The target was 3-ketodihydrosphingosine reductase from Bacteroides thetaiotaomicron.

Target sequence: MQPQIILITGASSGFGKITAQMLSEQGHIVYGTSRKPSENIGKVRMLVVDVTNSISVRQAVEQIISEQGRMDVLINNAGMGIGGALELATEEEVSMQMNTNFFGVVNMCKAVLPYMRKARRGKIINISSIGGVMGIPYQGFYSASKFAVEGYSEALALEVHPFHIKVCLVQPGDFNTGFTDNRNISELTGQNEDYADSFLRSLKIIEKEERNGCHPRKLGAAICKIVARKNPPFRTKVGPLVQVLFAKSKSWLPDNMMQYALRIFYAIR

Starting nanobody (VHH), numbered sequentially rather than by an antibody scheme: QLQLVESGGGLVQAGGSMRLSCAASRNIDDYLTGWHRQAPGKQRELVAKIQYKVTQYADSVKGRFTISRDNTKNTVYLQMNSLKVEDTAVYYCAAYSIKEQEYYWGQGTQVTVSS

All structures, and every judgement of whether an edit strengthened, weakened or preserved binding, were computed rather than measured.

In round 1, the paired binder edits p.Gln56Arg in CDR2 and p.Glu102Gln in CDR3 were predicted to disfavor binding. Gln56 had rested against target Leu203 and hydrogen-bonded to target Glu207, both helical residues, while Glu102 had formed a salt bridge with target Lys36. The variant could not be placed reliably on the target. Losing the salt bridge or fitting a longer side chain beside the helix may have been costly, but the two effects could not be separated. The starting design remained the current lead.

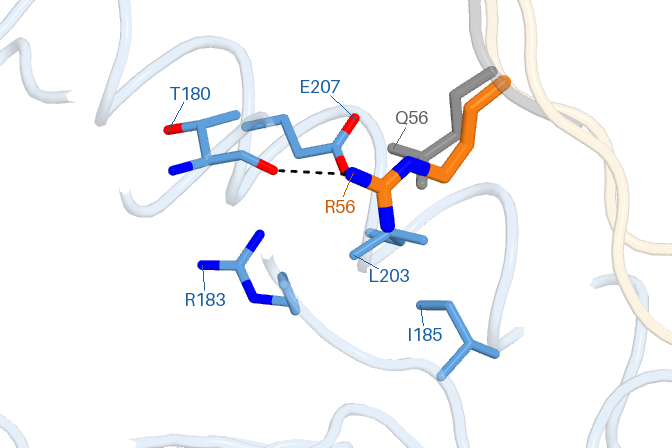
Binder edit p.Gln56Arg, with the old side chain in gray, the new one in orange and target residues, including Leu203 and Glu207, in blue. Only one of the repeated predictions is pictured each time, with dashes for its possible hydrogen bonds; the text follows the consensus of the predictions, so the two can differ.

Upon p.Gln56His alone, in round 2, the complex was predicted to form less readily, and no dependable binding geometry emerged. Histidine can form hydrogen bonds, but its rigid ring may have been less able than glutamine to reach target Glu207 while lying against target Leu203.

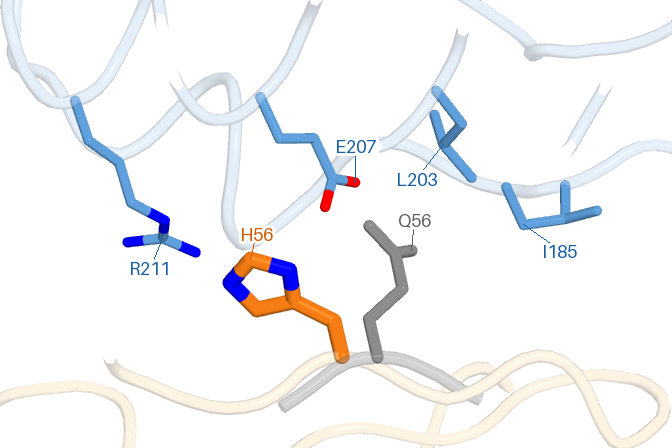
Binder edit p.Gln56His with target Ile185, Leu203, Glu207 and Arg211.

Modeling in round 3 suggested that, upon p.Tyr52Val in CDR2, the binder lost affinity. The tyrosine had lain along Ile185, Ser186 and Glu187 of a target loop. A short, branched valine probably could not cover that stretch, although the variant's placement was too uncertain to confirm this.

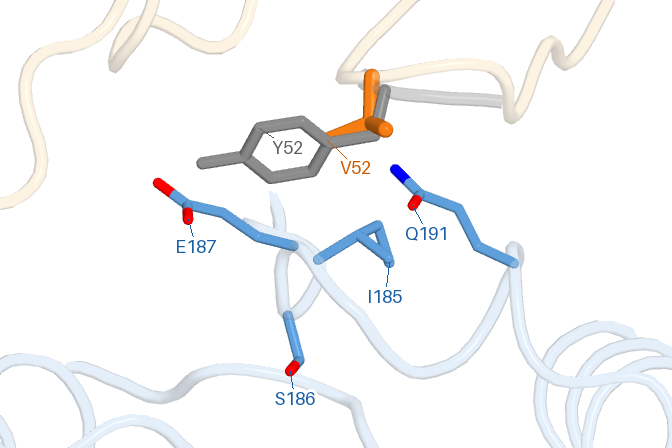
Binder edit p.Tyr52Val beside target Ile185, Ser186 and Glu187.

When p.Asp29Tyr was introduced into CDR1 in round 4, predicted binding improved. Aspartate had made no lasting contact, whereas tyrosine lay against target Glu187 and hydrogen-bonded to it. The gain plausibly came from this added reach, perhaps helped by removing a negative charge where binder Asp30 already sat near the same glutamate. This variant became the current lead.

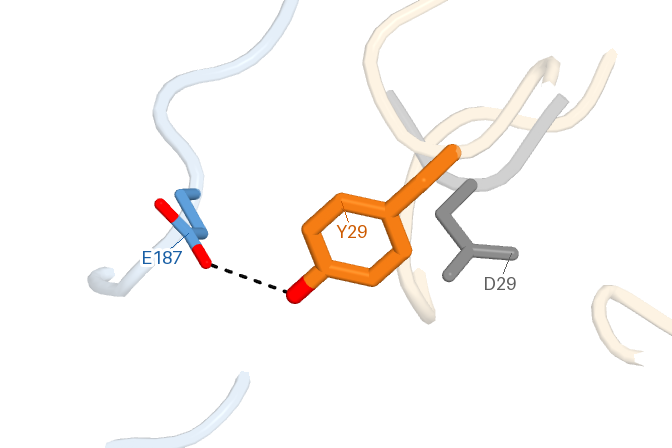
Binder edit p.Asp29Tyr with target Glu187.

In round 5, the computed consequence of p.Ile98Gln in CDR3 was essentially preserved binding. Isoleucine had touched target Met80, Ile82, Met96 and Asn184, a largely hydrophobic group. Glutamine kept the contacts with Met80 and Asn184 and added a hydrogen bond to the latter. Elsewhere, packing was lost between binder Tyr96 and target Asn184, and between binder Glu102 and target Lys36. The new bond may have offset these losses, but the edit was not kept.

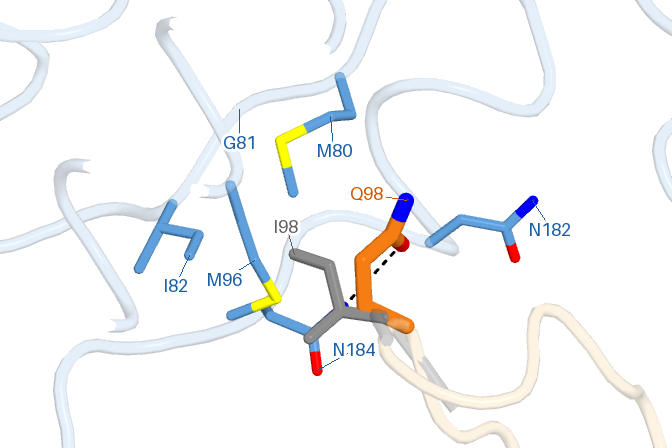
Binder edit p.Ile98Gln among target Met80, Ile82, Met96 and Asn184.

The CDR1 edit p.Leu32Tyr, in round 6, was predicted to disfavor binding strongly. Leucine had sat against target Asn182, a loop residue also contacted by binder Tyr96 and Tyr103. No trustworthy arrangement was found for the variant, so crowding of this shared site by the larger ring was only a likely explanation. Leu32 stayed.

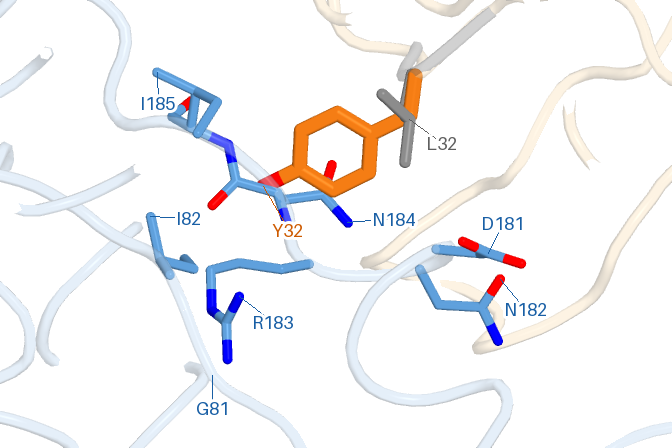
Binder edit p.Leu32Tyr, superimposed on the earlier design's pose, with the target loop from Asp181 to Ile185.

Upon p.Tyr103Lys in CDR3, in round 7, the modeled complex formed more readily. Lysine kept the hydrogen bond to target Asn182 but gave up the ring's packing against it, so the contacts did not explain the gain. A positive charge near target Asp181 might have helped, although no salt bridge appeared. The edit joined Tyr29 in the current lead.

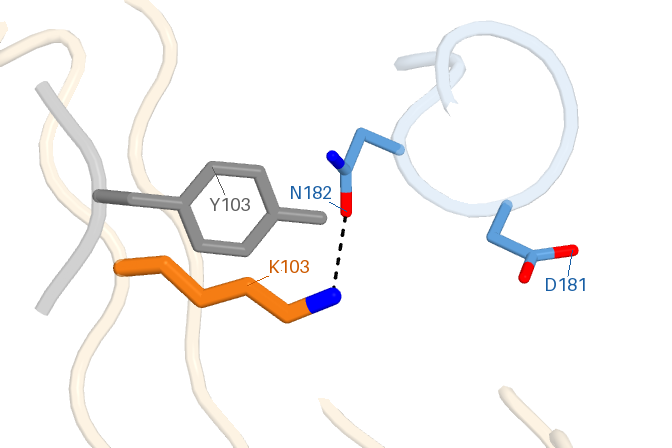
Binder edit p.Tyr103Lys with target Asp181 and Asn182.

In round 8, modeling suggested that p.Lys103Arg cost the binder affinity. Arginine retained both the charge and the hydrogen bond to target Asn182, and even added a bond to the backbone of target Asp181. Neither charge nor hydrogen bonding alone therefore accounted for the preference for lysine; the broader guanidinium group may have been harder to accommodate.

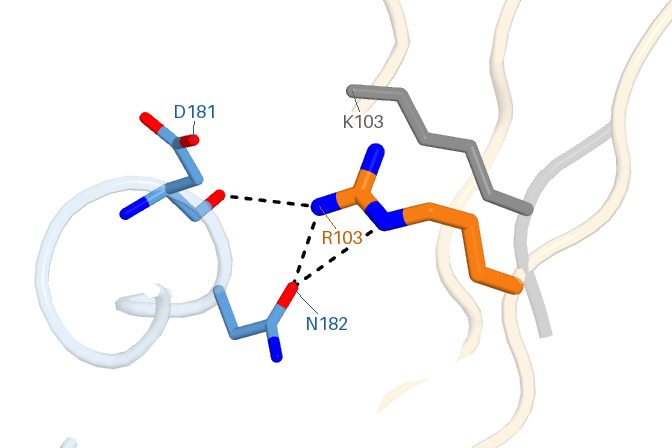
Binder edit p.Lys103Arg with target Asp181 and Asn182.

With p.Lys103His introduced instead, in round 9, binding was expected to weaken. Histidine hydrogen-bonded to target Asn182 and, unlike lysine, also pressed against it, much as tyrosine had. The series suggested that a slender, flexible amine suited this position better than a flat group, and Lys103 was retained.

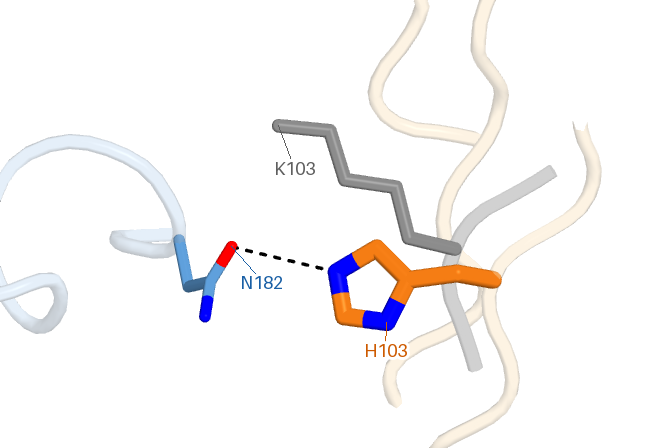
Binder edit p.Lys103His with target Asn182.

The predicted consequence of p.Gln56Gly, in round 10, was weakened binding. Removing the side chain abolished its contacts with target Leu203 and Glu207. Binder Tyr29 also lost its hold on target Glu187, and binder Asp30 no longer lay near that residue. The missing support, or glycine's greater backbone freedom, may thus have shifted the interface beyond CDR2. The current lead was unchanged.

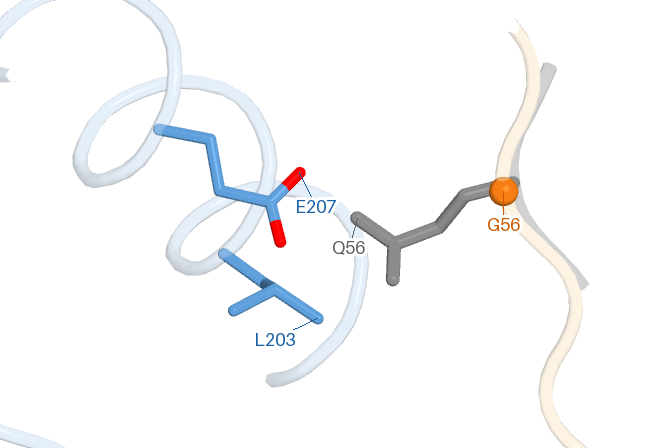
Binder edit p.Gln56Gly with target Leu203 and Glu207.

In round 11, p.Ile98Gln, now in a binder carrying Lys103, had a roughly neutral influence on predicted binding. Here isoleucine and glutamine both touched target Met80, Met96 and Asn184. A backbone hydrogen bond appeared between binder Lys99 and target Arg35, while binder Tyr96 again lost contact with target Asn184. The site seemed to tolerate a polar side chain of similar size without benefiting from it, and Ile98 stayed.

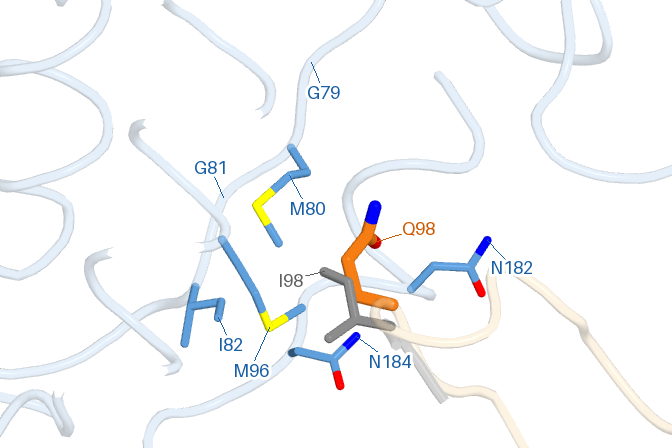
Binder edit p.Ile98Gln with target Met80, Ile82, Met96, Asn182 and Asn184.

Upon p.Tyr52Lys, in round 12, the complex was predicted to form far less readily, and the binder's position became uncertain. Lysine might in principle have paired with target Glu187, but it lacked the flat surface that tyrosine had laid across target Ile185 to Glu187. Together with the valine result, this pointed to a need for broad coverage of the loop, and Tyr52 was kept.

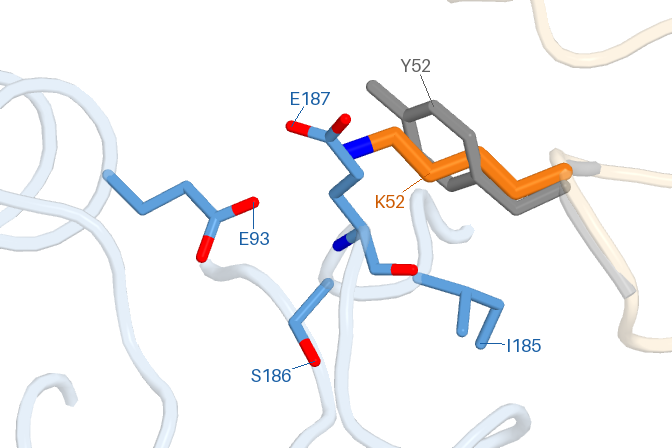
Binder edit p.Tyr52Lys, superimposed on the earlier design's pose, with target Glu93, Ile185, Ser186 and Glu187.

Modeling in round 13 indicated that, upon p.Tyr29Leu, the binder lost affinity. Tyrosine's packing and hydrogen bond with target Glu187 disappeared, and leucine found no stable partner. Because leucine is also uncharged, the benefit of Tyr29 probably went beyond removal of the original aspartate's charge. The edit was dropped.

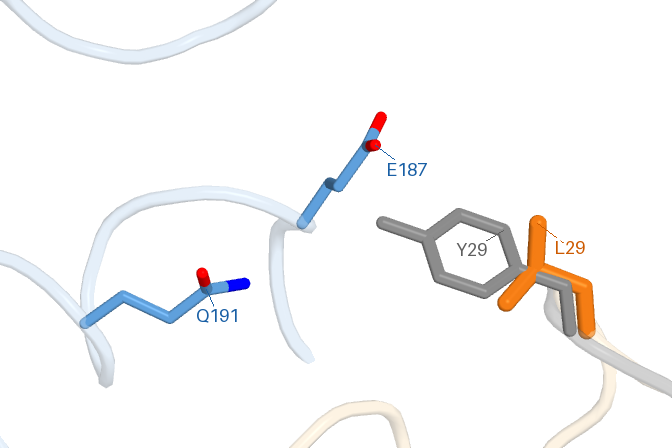
Binder edit p.Tyr29Leu with target Glu187 and Gln191.

When p.Gln56Leu was introduced in round 14, computed binding improved. Leucine gave up the hydrogen bond to target Glu207 but lay against both Leu203 and Lys204 of the target helix, and binder Val54 gained contact with target Phe199. This surface, presumably including the lysine's hydrocarbon stem, appeared to reward aliphatic packing, consistent with the poorer results for histidine and glycine. The variant became the current lead.

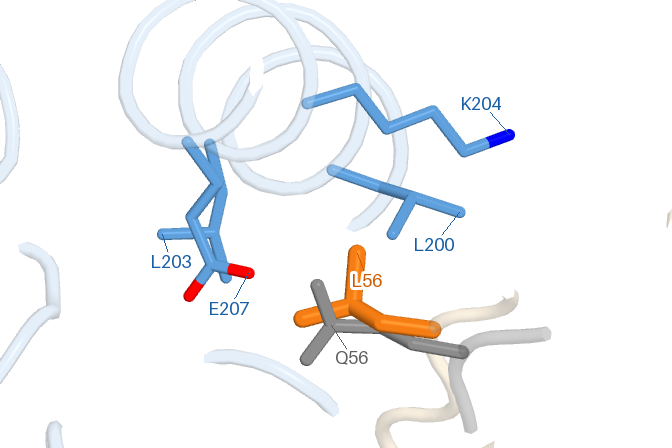
Binder edit p.Gln56Leu with target Leu200, Leu203, Lys204 and Glu207.

In round 15, the predicted consequence of p.Thr55Ala in CDR2 together with p.Lys99Arg in CDR3 was strengthened binding. Alanine, like threonine, only grazed target Leu200, and arginine maintained lysine's salt bridge with target Glu92. These unchanged contacts did not explain the gain, and neither edit could be credited alone. Both were carried forward.

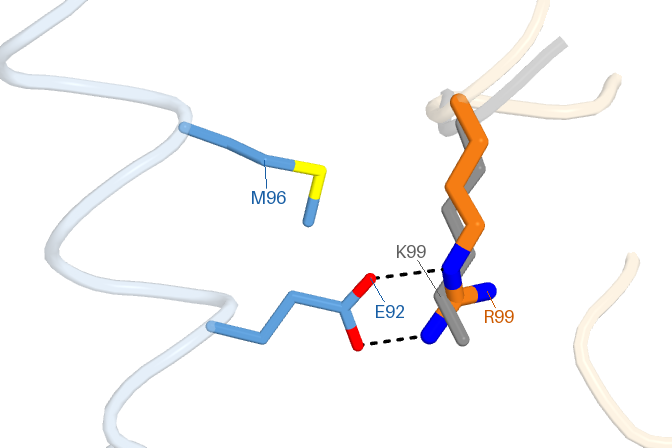
Binder edit p.Lys99Arg with target Glu92 and Met96.

The best design overall combined p.Asp29Tyr, p.Thr55Ala, p.Gln56Leu, p.Lys99Arg and p.Tyr103Lys. It was predicted to bind far better than the starting nanobody, through a confidently modeled interface.

Final sequence: QLQLVESGGGLVQAGGSMRLSCAASRNIYDYLTGWHRQAPGKQRELVAKIQYKVALYADSVKGRFTISRDNTKNTVYLQMNSLKVEDTAVYYCAAYSIREQEKYWGQGTQVTVSS

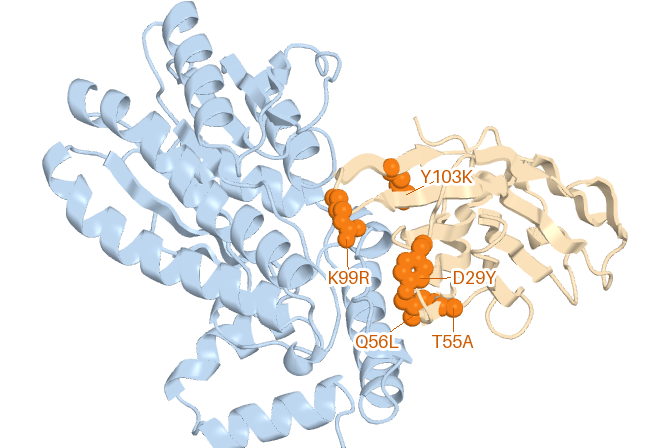
The whole final complex, with the target in pale blue, the binder in pale orange and side chains that differ from the start as orange spheres.

Taken together, the predictions favored a binder that closely followed the target loop around Asn182 to Glu187. On the binder, this meant a tyrosine at 29 to reach target Glu187, a broad aromatic side chain at 52, leucine rather than a bulky ring at 32, and lysine at 103. Binder Gln51 hydrogen-bonded to the same loop, and binder Lys49 formed a salt bridge with target Glu207, although neither was varied. Against the target helix bearing Phe199, Leu203 and Lys204, the predictions favored aliphatic packing by binder Leu56, alongside Val54. Binder position 98 accepted isoleucine or glutamine, and both basic residues tried at 99 paired with target Glu92.

The binder substitutions to avoid were valine or lysine at 52, tyrosine at 32, aspartate or leucine at 29, histidine or glycine at 56, and a ring or arginine at 103. An additional hydrogen bond was not in itself a reliable sign of better predicted binding.